Student: How can a nanobody grip a surface where greasy side chains lie among charged ones? It has to cover the first kind without burying the second unpaired.

Tutor: That is the problem on this acetoacetyl-CoA reductase from Pseudomonadota. Every structure and binding outcome here is a computed prediction, with nothing measured.

Student: The target sequence is: MSKNALVTGAKGGIGSSITKGLVDAGYRVIATYYPSGEAKAKEWFKENNYSEDQVRLFPLDVTDAAYCQEALATLLQEEGNIDVLVNNAGITRDTTFKRMTKDQWDEVITTNLNSLFNVTQPLFAAMCERGNARIINISSVNGLKGQFGQANYSAAKAGMIGFTKAWQQKVRVLA

The starting nanobody, numbered sequentially rather than by an antibody scheme, is: EVQLVESGGGLVQAGGSLRLSCVASGIDLGDFMSAWYRQPPGNERDWVATILGDLTFYADSVKGRFTVSRDNAKNTLYLQMNSLEPEDTATYYCWDALDNIWGQGTLVTVSS

Predicted structure:
């Protein structure tokens, strides 16, 4: 039975490092990209010399709950299992709070925080049945430092930490 | 400055044991992904073991003999190597996924 990992927002930064580490450890990695980014995802795949046995590129809009529900249900049927989920997709929309637009707020909250539900919930039951499944939530976006005054990013990060703490017992039970 | 420094290598007889250490500075290893690799003389670098949160993974060639662990208080990754064989002779490297950074390596020589 193959070892499968799903890494959201796999291209770039920490996502690329995690994908490499999982491939080296014998995982087949389903590497997601935002649907409009297919060309860059394919370039990334080629530049890293991955084979289709090692990495499957998979379009996933983590901000769209209905999209995630259907796409991830199909993925589970095709791949059979997800042993590791890495929630890595994230963005920044840095500005001062005084100048922050509602869109800059919503984009960050939706991408960095709501995506945890959108991606994790459809996979959760199947991952529980596997017994050794692990969920890793990445709170750092593209190595971003200097989040001072970034209210949108800080709020999403705090929510992600709270979300991760809620799952600790369920992960241990499955192991 | 982010740095990984391995230590604990040396010459050991077949059947012996060594514990390698990898001390991180400038970065917190935390519960993220860290790994050990090795490069045998004249060969390419091979994966040995990975720690990801509380999960550990091992190459088939070392399973049951090697144990990877992490001490977050000391910011240190360990590789306990037991029942060493001459085929384990290599330069051992630690790697951390967060910054995609490698140590400089520590040489392990296993004599028959």
């Amino acid at each position: 039975m193959s070892k499968n990992a799903l890494v959201t927002g796999a291209k770039g930064g920490i996502g690329s490092s995690i994908t490499k580490g999982l491939v080296d450890a014998g995982y087949r990695v389903i590497a997601t990209y935002y649907p409009s980014g297919e060309a860059k995802a394919k370039e990334w795949f080629k530049e890293n010399n991955y084979s289709e046995d090692q990495v499957r590129l998979f379009p996933l809009d983590v901000t769209d709950a209905a999209y995630c529900q259907e796409a991830l249900a199909t993925l589970l049927q095709e791949e059979g299992n997800i042993d590791v989920l890495v929630n890595n997709a994230g963005i920044t929309r840095d500005t001062t709070f005084k100048r922050m637009t509602k869109d800059q707020w919503d984009e960050v909250i939706t991408t960095n925080l709501n995506s945890l539900f959108n991606v994790t919930q459809p996979l959760f039951a199947a991952m529980c049945e596997r017994g050794n499944a692990r969920i890793i939530n990445i709170s750092s976006v593209n190595g971003l430092k200097g989040q001072f005054g970034q209210a949108n990013y800080s709020a999403a990060k705090a929510g992600m930490i709270g979300f991760t703490k809620a799952w600790q017992q369920k992960v241990r039970v499955l192991a | 400055e982010v740095q990984l420094v391995e230590s604990g290598g040396g010459l050991v007889q077949a059947g012996g044991s060594l514990r390698l250490s990898c001390v991180a500075s400038g970065i917190d290893l935390g519960d993220f992904m860290s790994a050990w690799y090795r490069q045998p003389p004249g060969n390419e670098r091979d994966w040995v073991a990975t720690i990801l949160g509380d999960l550990t993974f091992y190459a088939d060639s070392v399973k049951g003999r090697f144990t990877v662990s992490r001490d977050n208080a000391k910011n240190t990754l360990y590789l306990q190597m037991n029942s060493l064989e001459p085929e384990d002779t290599a330069t051992y490297y630690c790697w951390d996924a967060l910054d995609n950074i490698w140590g400089q390596g520590t040489l392990v020589t296993v004599s028959s």

Where do they meet?

Tutor: The binder's M33, W95, A97 and L98 lie against the target's helical residues I14, S17, G21 and L22, with framework Y37 and W47 at D24. CDR2 reaches strand residues R134 and I136, and loop residue Y27. Each variant is compared with the reference, the best design so far.

Student: What do the mutations L98V and N100Y do in CDR3?

Tutor: The pair is computed to be unfavorable. L98 rests on the target's I14, and N100 grazes S17. The variant has no reliable pose, so shortened reach at 98 and crowding at 100 are only possibilities.

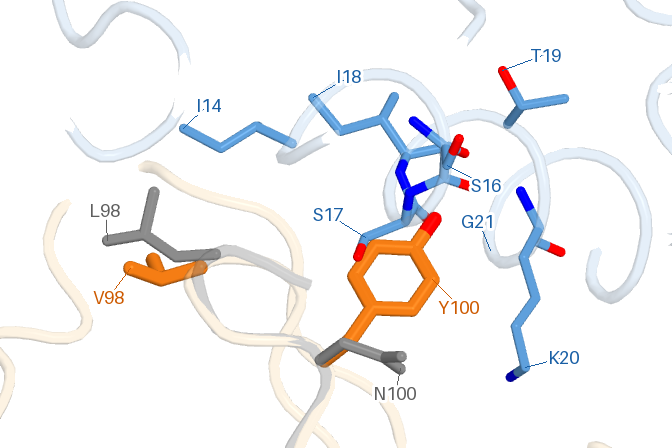
L98V and N100Y overlaid on the reference near I14 and S17, with old side chains gray, new ones orange and target residues blue. Only one of the repeated predictions is pictured each time, with dashes for its possible hydrogen bonds; a bond that most other predictions lack is treated as absent in the text.

Student: And F57Y in CDR2 with W95F in CDR3?

Tutor: This variant is also computed to be unfavorable. F57 lies against the target's Y27, while W95 covers S17 and G21. A broad ring suits the flat patch a glycine leaves on a helix, but with the new pose uncertain, neither mutation can be singled out.

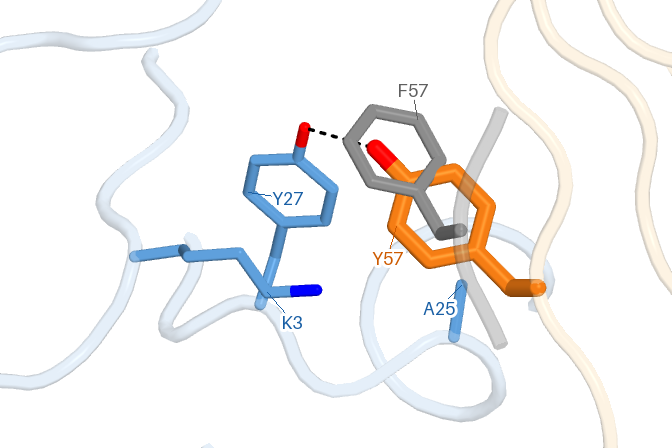
F57Y beside target K3, A25 and Y27.

Student: How about D54E with N100V?

Tutor: They are computed to be strongly unfavorable, with no dependable placement. D54 in CDR2 forms a salt bridge with the target's R134. Glutamate keeps the charge but lengthens the reach, and valine removes a polar group near S17. Either could matter.

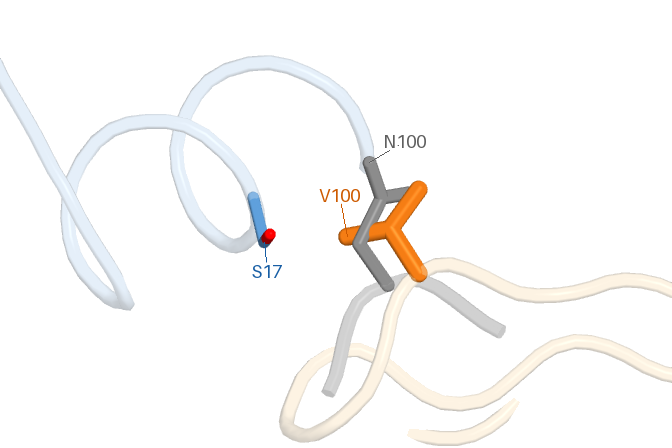
N100V overlaid on the reference near target S17.

Student: What about L55R and A97G?

Tutor: The computed effect is unfavorable, and the pose is unresolved. L55 leans on the target's R134, where another arginine might be repelled. A97 touches S17 and hydrogen-bonds to it through the backbone, which glycine could loosen.

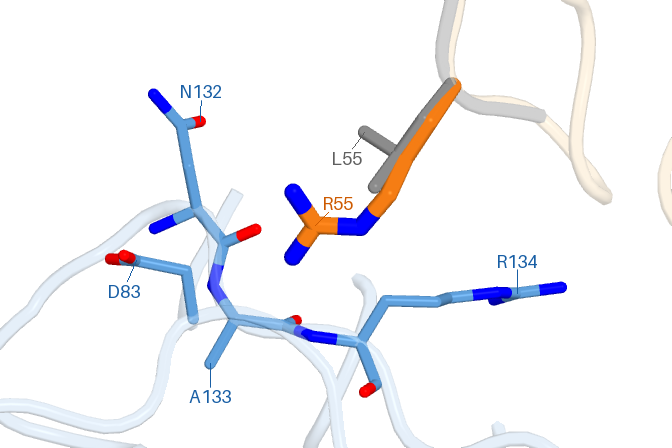
L55R overlaid on the reference near target D83 and R134.

Student: Suppose we take A97I with N100S?

Tutor: That is computed to be highly unfavorable. Both original residues sit by the target's S17, so the pair may disturb the backbone hydrogen bond there, though no trustworthy pose shows it.

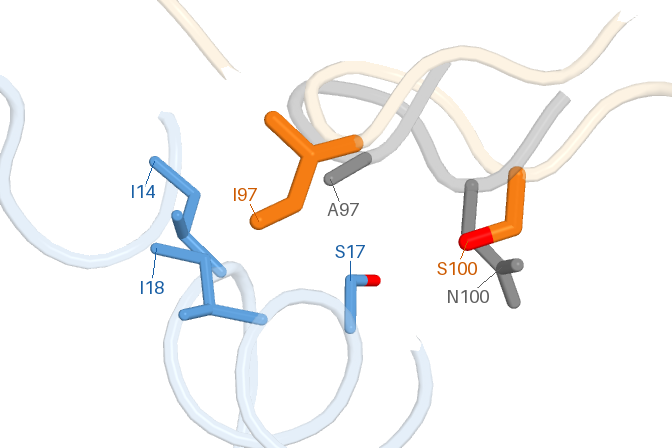
A97I and N100S overlaid on the reference near target I14, S17 and I18.

Student: And D54W with L98I?

Tutor: Together they are computed to be unfavorable. Tryptophan cannot make the salt bridge to the target's R134, and isoleucine reshapes the side chain that meets I14. The binder's placement is too uncertain to separate these.

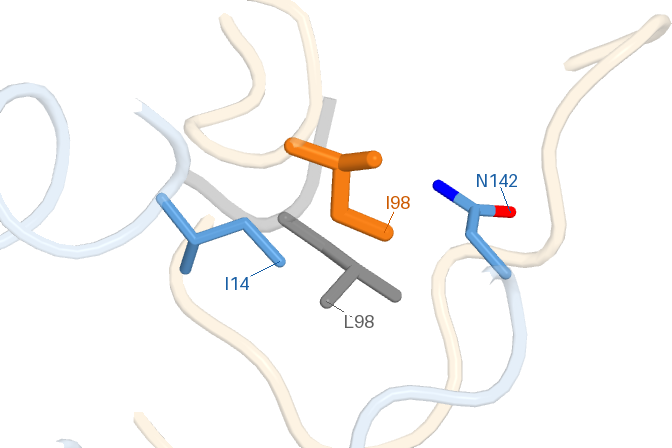
L98I beside target I14 and N142.

Student: What happens with G53V and F57W, both in CDR2?

Tutor: This variant is computed to be favorable and becomes the reference. G53 has no stable contact, whereas valine meets the target's L174. W57 keeps the contact with Y27, adds a hydrogen bond to it and reaches A25. The added nonpolar contact plausibly helps, although D54 loses its bridge to R134.

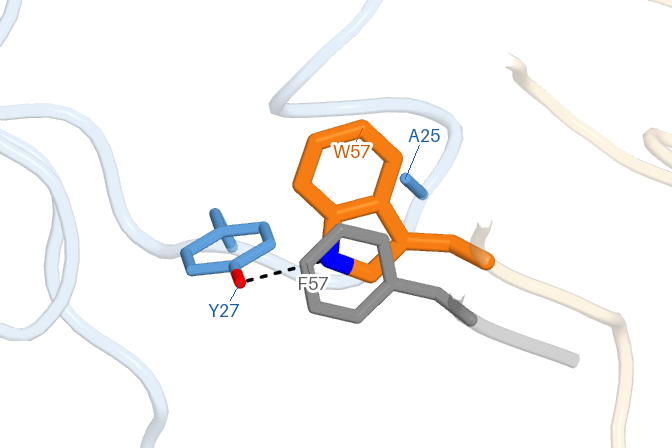
F57W beside target A25 and Y27.

Student: How do L55G and A97G compare with that?

Tutor: They are computed to be strongly unfavorable, without a settled pose. The leucine against the target's R134 disappears, and two new glycines may leave both loops too flexible.

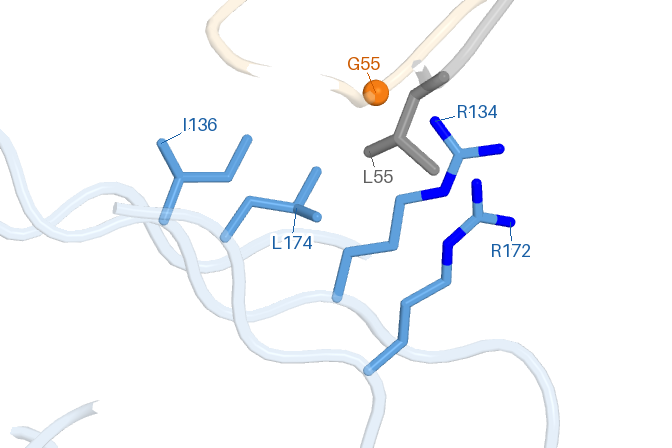
L55G near target R134, I136, R172 and L174.

Student: What about F32W in CDR1 with D54N?

Tutor: The combination is computed to be unfavorable. W32 keeps phenylalanine's contacts with the target's I14 and I138 and adds S140 and G143. However, D54 forms a salt bridge with R172 in the reference, and neutral N54 holds no lasting contact. That loss may outweigh the larger ring, or the ring may itself fit poorly.

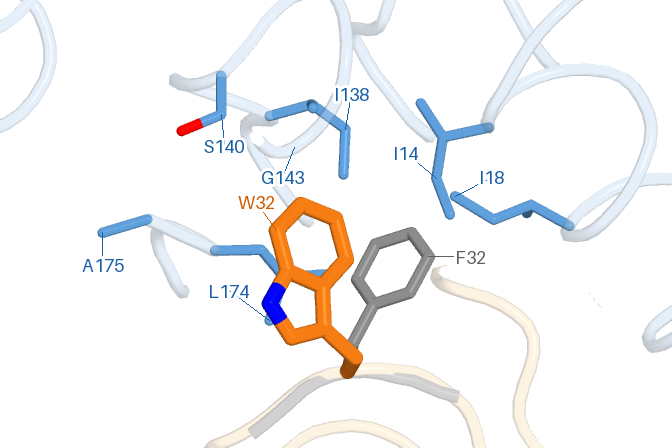
F32W among target I14, I138, S140 and G143.

Student: And F32M with V53L?

Tutor: These are computed to be about neutral, so the reference stays. Methionine preserves the contacts with the target's I14 and I138. L53 only brushes I136 and L174, where valine sits firmly on L174, and D54's bridge to R172 goes. The contacts don't explain why those losses cost so little.

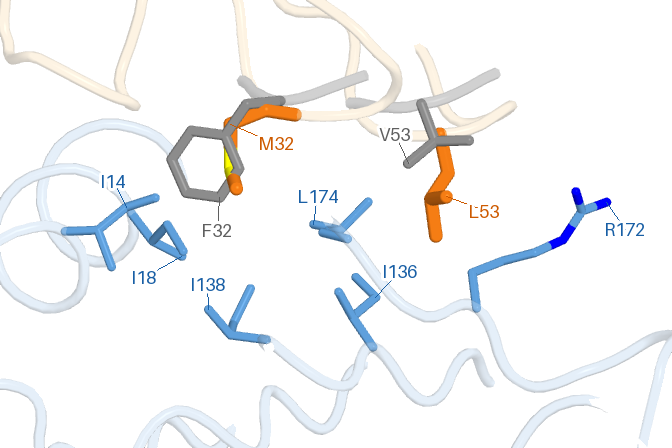
F32M and V53L near target I14, I136, I138 and L174.

Student: What do D31N in CDR1 and D99G in CDR3 do?

Tutor: They are computed to be favorable, and both carry forward. Neither aspartate has a stable contact, while N31 skims the target's L174 and G99 skims L144. Such light touches explain little, but removing two charges near nonpolar surface may lower the cost of shedding water.

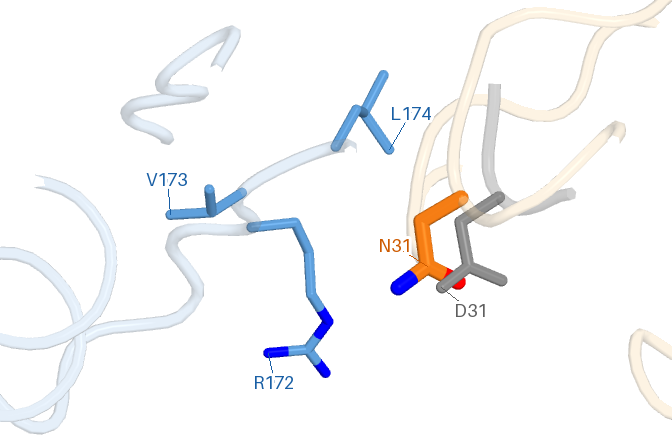
D31N beside target R172, V173 and L174.

Student: How about W95E with N100L?

Tutor: The computed result is strongly unfavorable, and no credible pose emerges. In the reference, W95 spans the target's S17, K20 and G21. Glutamate might pair with the lysine but cannot replace the ring's broad surface. Leucine also removes the amide near S17.

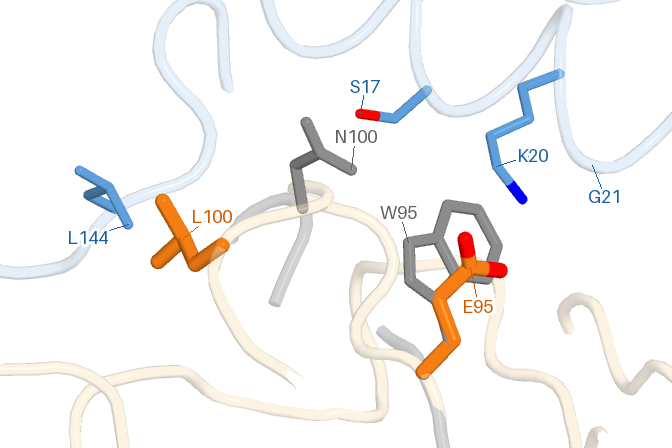
W95E and N100L overlaid on the reference near target S17, K20 and G21.

Student: And D28L in CDR1 with W57Y?

Tutor: This pair is computed to be favorable, giving a new reference. Position 28 has no consistent contact before or after. Y57 keeps the target's A25 and Y27, including the hydrogen bond, and trades L22 for K3. Elsewhere, the binder's F32 moves from I14 to V86 and I136, and T50 gains A25, while L52 leaves I136 and W95 leaves K20. The gain may come from this resettling.

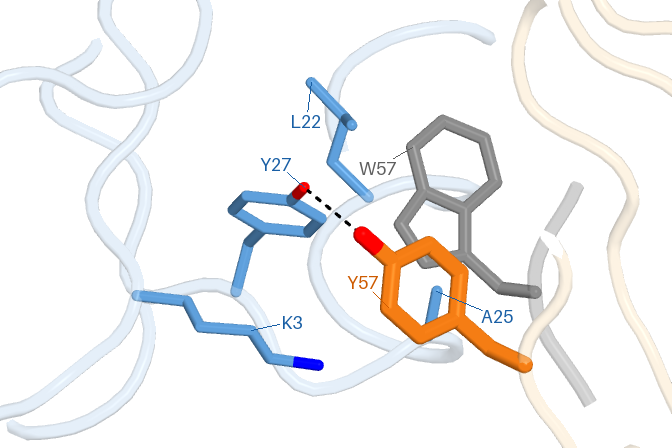
W57Y among target K3, L22, A25 and Y27.

Student: What about A97V with L98Y?

Tutor: They are computed to be roughly neutral and are not kept. V97 contacts the target's S17 and I18 in place of alanine's backbone hydrogen bond. Y98 presses on I14 and N142, where leucine only grazes I14 and I138. The binder's N100 gains a hydrogen bond to S17 and L52 reaches L22, yet the extra contacts bring no clear predicted benefit.

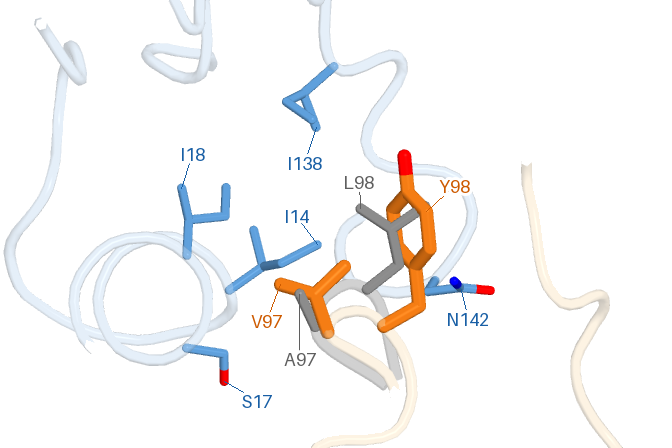
A97V and L98Y near target I14, S17, I18 and N142.

Student: Suppose we combine M33K in CDR1 with D54W?

Tutor: That is computed to be highly unfavorable, with no convincing pose. M33 nestles against the target's I18, G21 and L22, where lysine would probably bury a charge. Tryptophan also forfeits the salt bridges D54 now makes to both R134 and R172.

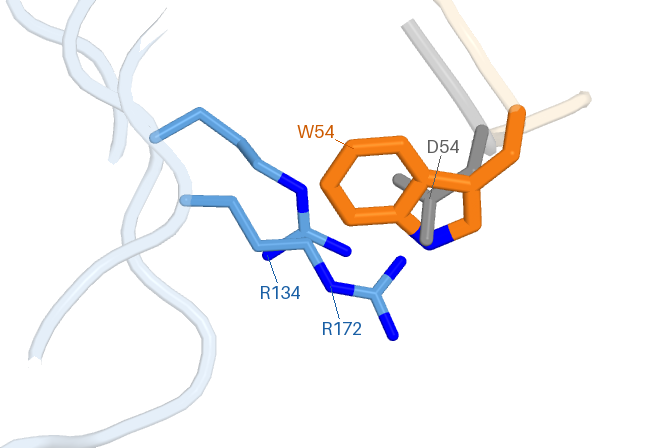
D54W overlaid on the reference near target R134 and R172.

Student: And L52V with V53I?

Tutor: These are computed to be strongly unfavorable, and the binder shifts. V52 loses leucine's contact with the target's Y27, perhaps through shorter reach. I53 keeps R134 and I136 but swaps L174 for R172. The binder's F32 also leaves I138, and D54 no longer rests against R172. Modest changes in shape seem enough to unseat this loop.

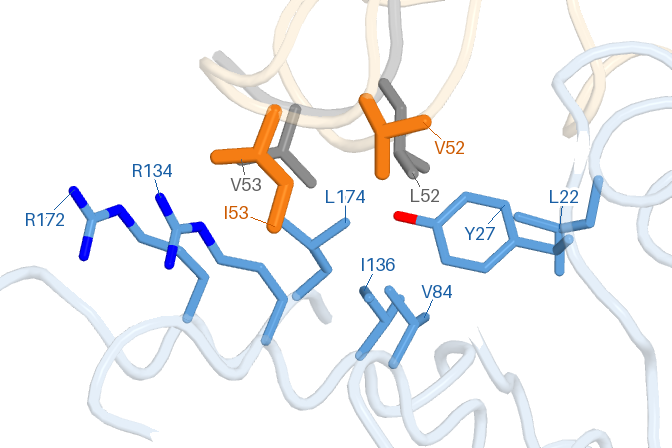
L52V and V53I near target Y27, R134, I136, R172 and L174.

Student: Which design is best overall?

Tutor: The one carrying D28L, D31N, G53V, F57Y and D99G. It is computed to be far more favorable than the start, with a confidently modelled interface. Its sequence is: EVQLVESGGGLVQAGGSLRLSCVASGILLGNFMSAWYRQPPGNERDWVATILVDLTYYADSVKGRFTVSRDNAKNTLYLQMNSLEPEDTATYYCWDALGNIWGQGTLVTVSS

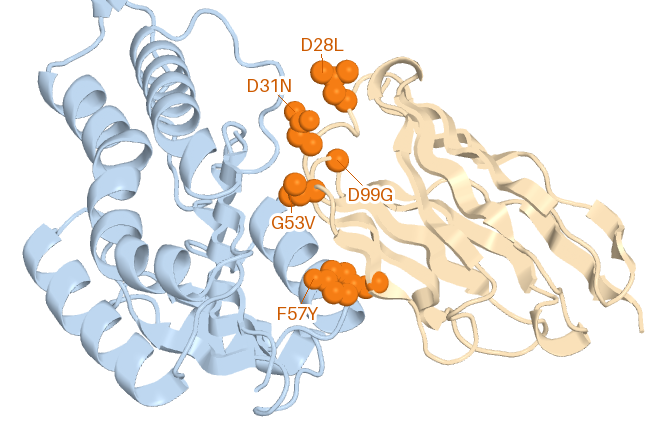
The final complex, with the target pale blue, the binder pale orange and side chains that differ from the start as orange spheres.

Student: So what does this target want from a binder?

Tutor: The predictions favor nonpolar cover over its helix and strands, although paired mutations leave individual credit uncertain. The binder's F32 sits on I18, V86, I136 and I138, with methionine tolerated there in an earlier background. M33 covers I18, G21 and L22, W95 covers S17 and G21, and V53 meets I136 and L174. L52 and L55 rest on Y27 and R134.

Polar groups have specific partners: D54 with the target's R134 and R172, Y37 with K20 and D24, and the backbone of A97 with S17. Position 57 suits an aromatic that can hydrogen-bond to Y27. Tyrosine there appears in both an unfavorable and a favorable variant, so context matters.

The predictions also favor uncharged residues at 28, 31 and 99. They argue against charges at 33, 55 or 95, glycine at 55 or 97, replacing D54, and reshaping 52 and 53 together.